# Mutating a nanobody against an archaeal amidotransferase domain protein

The target was an Asn/Gln amidotransferase domain-containing protein from Candidatus Lokiarchaeota archaeon.

Target sequence: MITKSDKPTFSIEQIKKTLKIEKISEQELKNIIEDIVNKNIELVKEKEMRAMGPLMGEVMQEVRGKIDGKLVSNELKIILQKKLKELK

Starting nanobody, numbered sequentially: QVQLQESGGGLVQAGGSLRLSCAASGTISDFDQLGWYRQAPGKEREFVATIAGVTSPKYADSVKGRFTISRDNAKNTVYLQMNSLKPEDTAVYYCAVIRYPDDGSPEPTEYWGQGTQVTVSS

Modelled complex:
């Protein structure tokens, strides 16, 4: 994961934003990943597991600062493997 | 090893524009995410904009509609067009490029530039 500089800010709105420990649920993460995988199905067909890097790049744009990248990587790997089996 | 060098910063009046460039010594199309971040004095570094493969770029709410990230793969350069600048945009701006492992390993490779100062006077 790249740098996570989530230190508190001075406004109530910014404080709420920066003090959240985990800002998305596991199910929300799965939904985001599935959406991105499905939108990039041609990449998945072409690169198979080598799509991990590009897909991580897109998922992390969506979830930056909300969840640990290690958890994202693990979940993406599972979903990508499942998708590849479905594509026969 | 990739080296990144930002340029295009400077002093500008509020309402003005600047274009930042980030020249890479390597091939930027090998990276999964390219981005700009900024750090004002006494504050933590914050996200400004990113661009990844096939999706639209993403922006911090504070810069949406005013800033545009782009890339030129042939020149190995990432850009940040900054319009309608405000004093609160004053910061050192850093570019970064990230590659995620293809094998599902969790540790990305990150390269960061040295930063370029942007100062917006009222």
């Amino acid at each position: 994961m790249i740098t996570k500089s989530d230190k508190p800010t001075f406004s109530i709105e910014q404080i709420k934003k920066t003090l959240k420990i985990e800002k998305i649920s596991e199910q929300e993460l799965k939904n985001i990943i599935e959406d991105i995988v499905n939108k990039n199905i041609e990449l998945v067909k072409e690169k198979e597991m080598r799509a991990m890097g590009p897909l991580m790049g897109e998922v992390m744009q969506e979830v930056r600062g909300k969840i640990d990248g290690k958890l994202v990587s693990n979940e993406l790997k599972i979903i990508l493997q499942k998708k590849l089996k479905e594509l026969k | 090893q990739v080296q990144l060098q930002e340029s295009g910063g400077g002093l500008v009046q509020a309402g003005g524009s600047l274009r930042l460039s980030c020249a890479a010594s390597g091939t930027i199309s090998d990276f999964d995410q390219l981005g700009w971040y900024r750090q004002a004095p006494g504050k933590e570094r914050e996200f400004v904009a990113t661009i990844a493969g096939v999706t639209s770029p993403k922006y911090a709410d504070s810069v949406k509609g005013r800033f545009t990230i782009s890339r030129d793969n042939a020149k190995n350069t990432v850009y940040l067009q900054m319009n309608s600048l405000k004093p609160e945009d004053t910061a050192v701006y850093y570019c970064a490029v990230i590659r995620y492992p293809d094998d599902g390993s969790p540790e990305p490779t990150e390269y960061w530039g040295q930063g370029t100062q942007v100062t917006v006077s009222s």

All structures and changes in binding were computed, not measured.

## Mutant 1

With Y100→W, predicted affinity improved, and this mutant became the reference. The CDR3 tyrosine had rested on target M56, G57 and M60, and tryptophan also reached target G53. Glycines leave a helix surface open, which probably suited the broader ring. The binder also shifted, bringing its F31 onto target L43, K47 and P54 while its D32 lost its packing.

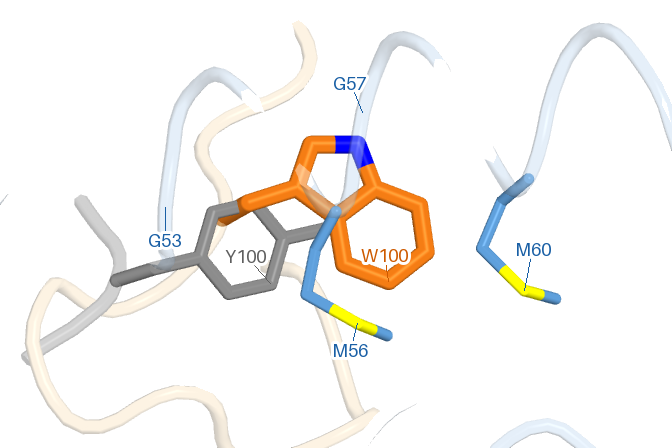
Y100→W, with the old side chain gray, the new one orange, and target G53, M56, G57 and M60 blue. Throughout, dashed lines are the polar contacts of just the one model drawn; the text counts only contacts that most of the models share.

## Mutant 2

Introduced into CDR2, V54→S gave a lower predicted affinity. Valine had packed against target L43, whereas serine hydrogen-bonded to target E58 through both backbone and side chain. In the shifted pose, binder Q33 lost its hydrogen bond and binder K58 its salt bridge, losses that may have outweighed the gains in this background.

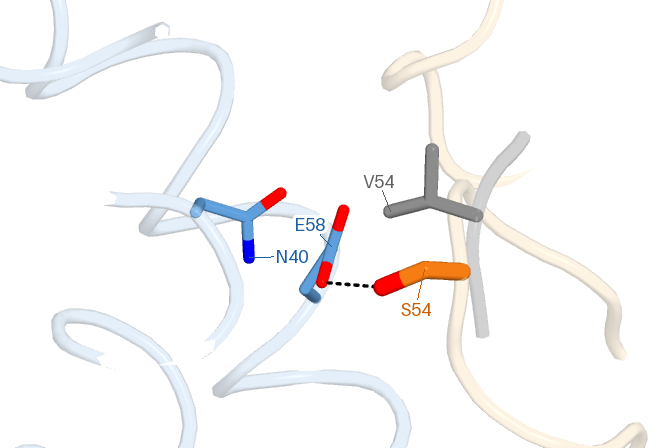
V54→S near target N40 and E58, with the old binder overlaid on the new pose.

## Mutant 3

As for I98→L, G104→I and E110→L, this CDR3 mutant was predicted to bind far more loosely than the reference. It could not be placed reliably. Of the original residues, only G104 had made steady contact, a backbone hydrogen bond to target S73. Isoleucine may have distorted that backbone, though it was not tested alone.

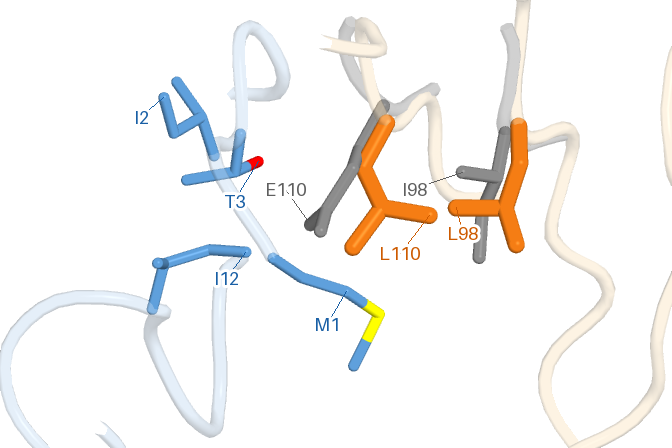
E110→L and I98→L overlaid on the reference pose, with target M1, I2, T3 and I12.

## Mutant 4

Following Q33→F, T50→L and T55→Y, the modelled complex was far less stable, with no dependable pose. In the reference, binder Q33 had hydrogen-bonded to the target's G57 backbone, T50 had touched target Q61, and T55 had bonded to target E58. Bulkier, greasier residues plausibly fitted this polar patch poorly.

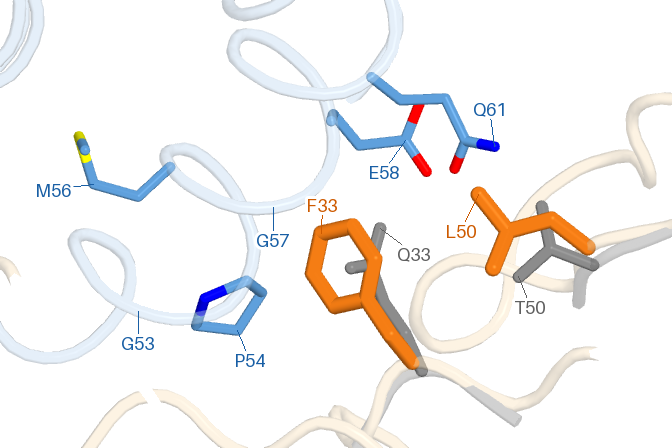
Q33→F and T50→L overlaid on the reference pose, near target G57, E58 and Q61.

## Mutant 5

With T55→I, I98→F and P106→L, predicted affinity fell sharply, and no convincing arrangement emerged. The mutations removed the CDR2 hydroxyl that had bonded to target E58 and the CDR3 proline that had lain against target G69 and K70. Their separate costs could not be told apart.

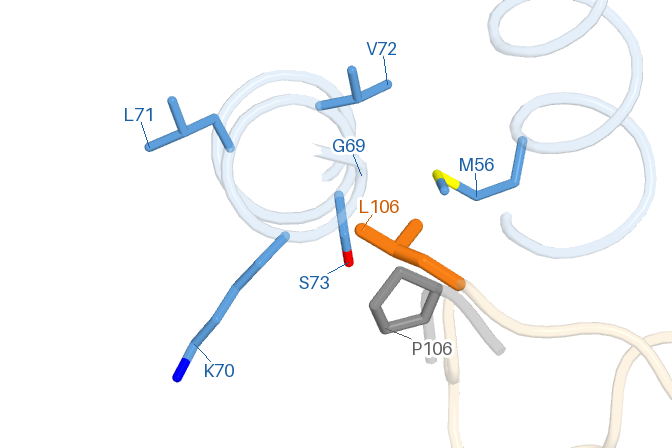
P106→L overlaid on the reference pose, near target G69, K70 and S73.

## Mutant 6

Introduced together into CDR2, T50→S, A52→Q and T55→I left predicted affinity about the same, so the reference stayed. Serine hydrogen-bonded to target Q61, and glutamine reached the backbone of target P54. Isoleucine still packed against target E58 but lacked threonine's hydrogen bond, so gains and losses may have cancelled.

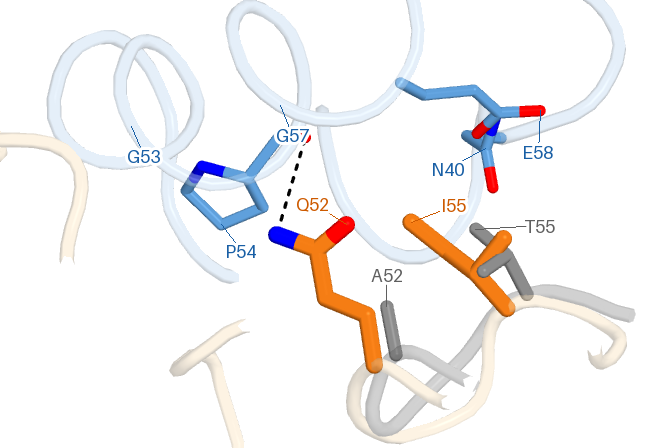
T55→I and A52→Q near target P54, G57 and E58.

## Mutant 7

As for P101→G, the binder was predicted to hold the target far more loosely. This CDR3 proline had only grazed target M52 and G53. Glycine gained a backbone hydrogen bond to target G53, but the pose moved and binder F31 left target L43. Proline's value probably lay in stiffening the loop beside binder W100.

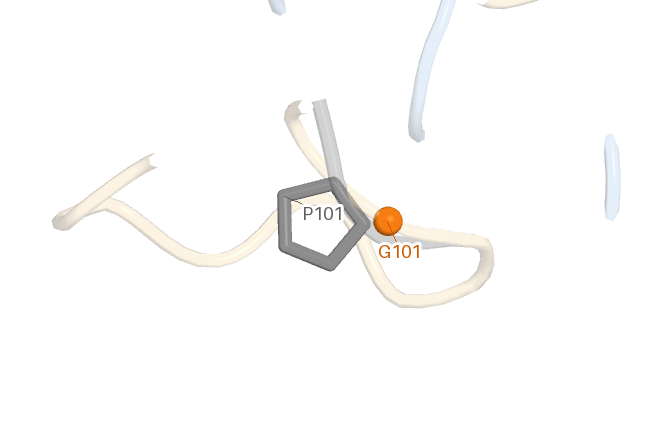
P101→G, with no target residue close enough to draw.

## Mutant 8

Following V54→I, K58→Y and D102→Y, the computed complex was less stable. Isoleucine kept the contact with target L43, and binder Y102 settled against target R50 in a shifted pose. Binder position 58 traded a salt bridge to target E58 for a hydrogen bond to target E62. These contacts did not clearly explain the decline.

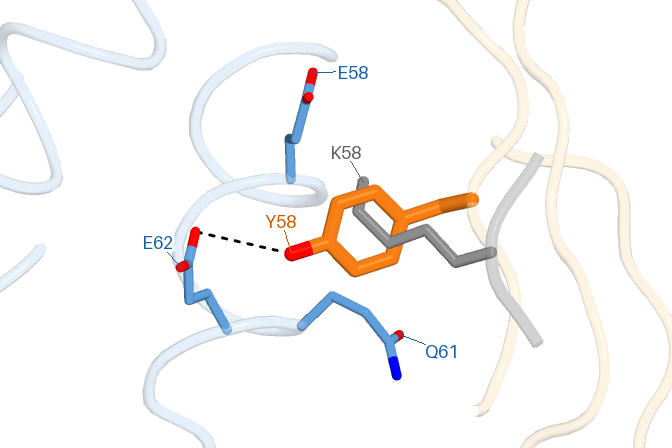
K58→Y near target E58, Q61 and E62.

## Mutant 9

With Q33→N, A52→K and P101→Y, expected affinity worsened greatly, and the binder's placement was uncertain. Binder Q33 had bonded to target G57, while A52 had lacked a steady partner. Losing the CDR3 proline again was a plausible cause, given mutant 7, but the other mutations could have contributed.

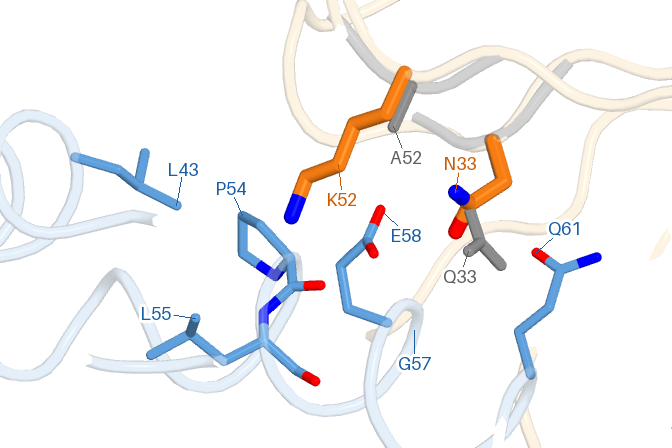
Q33→N and A52→K overlaid on the reference pose, near target P54, G57 and E58.

## Mutant 10

Introduced alone, P106→G severely compromised predicted affinity and left no trustworthy pose. Glycine removed the ring that had sat on target G69 and K70, and it probably loosened CDR3 as well. Either packing or rigidity could have been what mattered.

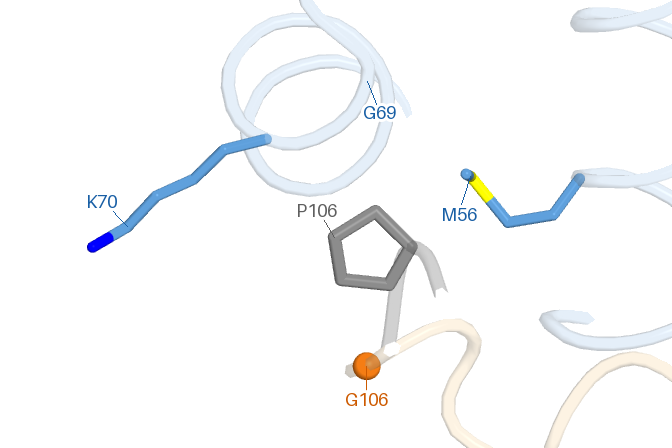
P106→G overlaid on the reference pose, near target M56, G69 and K70.

## Mutant 11

As for Q33→N, G53→R and V54→S, this mutant was predicted to bind more tightly and became the reference. In CDR1, asparagine kept the bond to the target's G57 backbone. In CDR2, arginine reached target N40 where glycine had made no steady contact, and its backbone joined S54 in bonding to target E58. The pose shifted, and binder T50 gained hydrogen bonds to target Q61.

V54→S had been unfavorable alone, so its effect apparently depended on its companions, or they outweighed its cost.

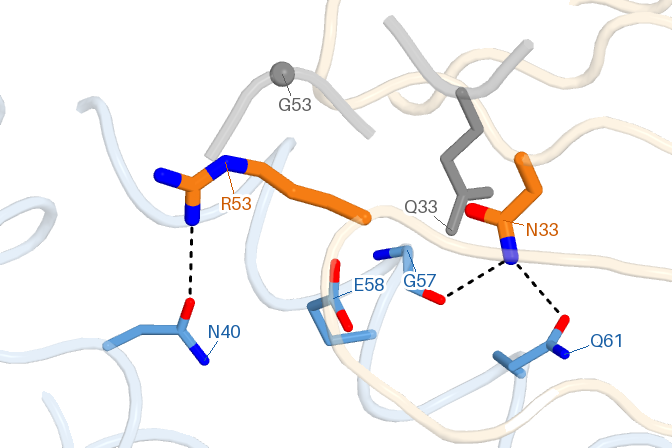
Q33→N and G53→R near target N40, G57, E58 and Q61.

## Mutant 12

Following A52→L, S54→P and D103→V, the modelled complex was far less stable and had no reliable geometry. Proline lacks both the backbone NH and the hydroxyl that serine had offered target E58. Leucine may also have crowded target Q61, whereas binder D103 had only brushed the target.

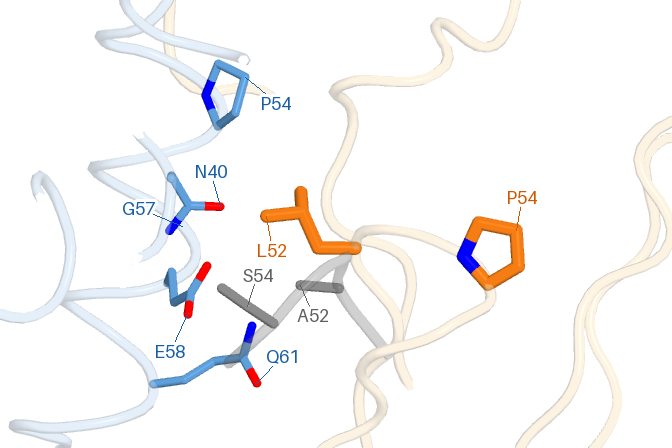
A52→L and S54→P near target N40, E58 and Q61.

## Mutant 13

With N33→Y, T55→L and S105→V, predicted affinity dropped steeply, leaving the pose unresolved. Binder T55 had bonded to both the side chain and backbone of target E58, and leucine had no hydroxyl to offer. Tyrosine may have been too large beside target G57. Binder S105 had scarcely met target S73.

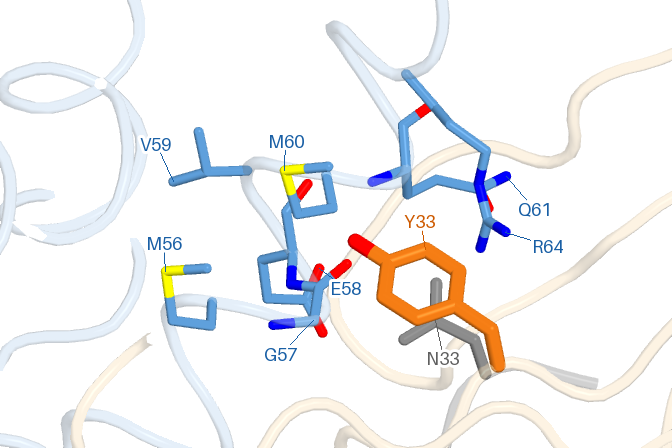
N33→Y overlaid on the reference pose, near target G57, M60 and Q61.

## Mutant 14

Introduced into CDR2, T50→N, I51→L and A52→H reduced predicted affinity. Asparagine touched target Q61 without threonine's hydrogen bonds, leucine made no steady contact, and histidine only skimmed the helix. Binder R53, S54 and T55 all lost their backbone bonds to target E58, suggesting that the mutations had disturbed the adjoining loop.

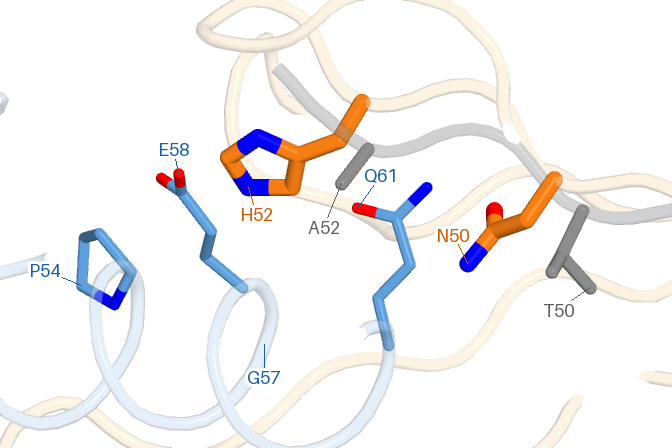
A52→H and T50→N near target P54, E58 and Q61.

## Mutant 15

As for T55→I, W100→P and P101→N, predicted binding was far looser, with no credible placement. The binder lost the indole covering the target helix from G53 to M60, the neighboring proline, and a hydroxyl facing target E58. Any of these could have mattered.

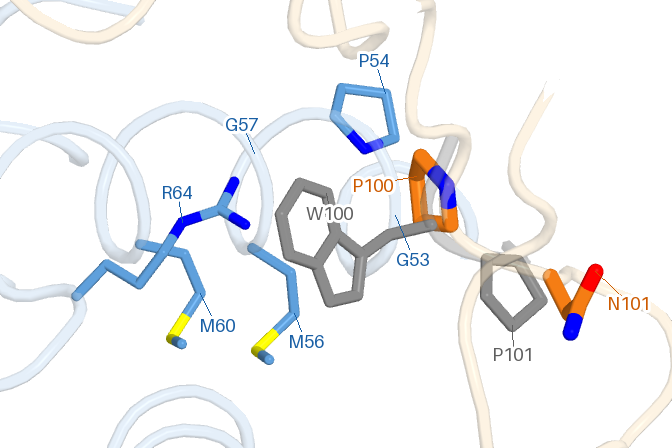
W100→P and P101→N overlaid on the reference pose, near target G53, M56, G57 and M60.

## Mutant 16

Following I51→S, K58→H and E107→L, the computed complex was more stable, and this mutant became the reference. Histidine exchanged lysine's salt bridge to target E62 for packing and a hydrogen bond with target R64. A neutral ring would approach arginine more readily than a positive lysine. Binder position 51 stayed marginal and 107 still lacked steady contact, so histidine was the likeliest contributor, though it was not isolated.

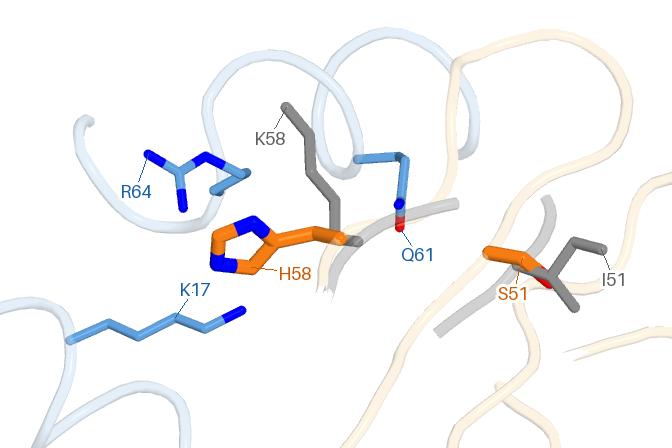
K58→H and I51→S with target K17, Q61 and R64, the old binder overlaid on the new pose.

## Mutant 17

With N33→R, S51→I and H58→K, predicted affinity worsened. Arginine formed a salt bridge to target E58, and lysine bridged target E58 and E62. However, the binder shifted and lost its hydrogen bonds to target G57 and R64, along with those from its T50 to target Q61. The added charge pairs apparently did not compensate.

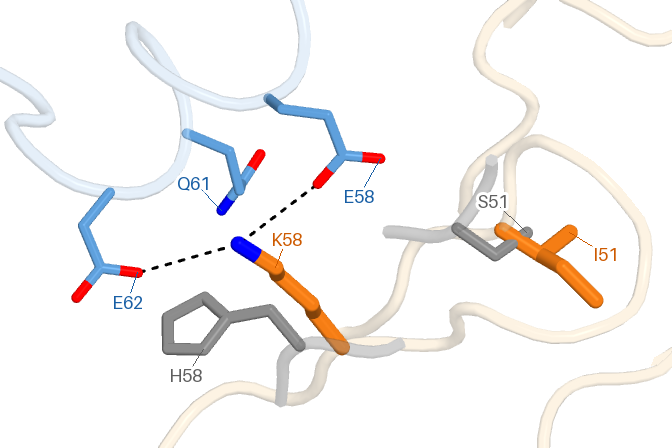
H58→K and S51→I near target E58, Q61 and E62, the old binder overlaid on the new pose.

## Mutant 18

Introduced together, T55→Q, H58→G and W100→G gave a far weaker predicted affinity and no settled pose. The glycines stripped away the rings that had met target R64 and the patch around target M56, while glutamine may have been too long to reproduce threonine's bonds to target E58.

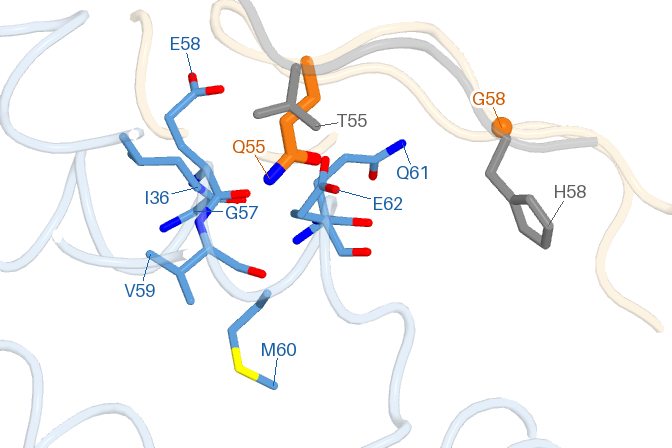
T55→Q and H58→G overlaid on the reference pose, near target E58, Q61 and E62.

## What the predictions favored

Mutant 16 was the best overall, carrying Q33→N, I51→S, G53→R, V54→S, K58→H, Y100→W and E107→L. It was predicted to bind far better than the starting nanobody, with moderate confidence in the interface.

Final sequence: QVQLQESGGGLVQAGGSLRLSCAASGTISDFDNLGWYRQAPGKEREFVATSARSTSPHYADSVKGRFTISRDNAKNTVYLQMNSLKPEDTAVYYCAVIRWPDDGSPLPTEYWGQGTQVTVSS

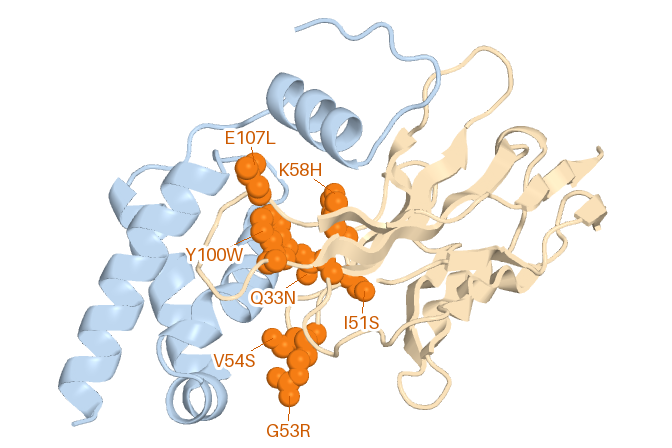
The final complex, with the target pale blue, the binder pale orange, and side chains differing from the start as orange spheres.

The predictions favored a broad aromatic at binder position 100, lying over target G53, M56, G57 and M60. This was the only gain traced to a single mutation. Binder F31 added packing against target L43, K47 and P54.

The polar face of the same helix favored compact hydrogen-bonding residues. Binder S54, T55 and the R53 backbone surrounded target E58, binder T50 held target Q61, and binder N33 met the target's G57 backbone. Further along, binder H58 paired with target R64. These preferences came mostly from combined mutations and were less certain.

The clearest things to avoid were glycines in place of binder P101 or P106, each very costly alone, and every other mutant lacking either proline also fared badly. Combinations that removed the ring at binder position 100, put a bulky residue at 33, or broke CDR2's backbone bonds to target E58 were also disfavored, and extra salt bridges did not guarantee tighter predicted binding.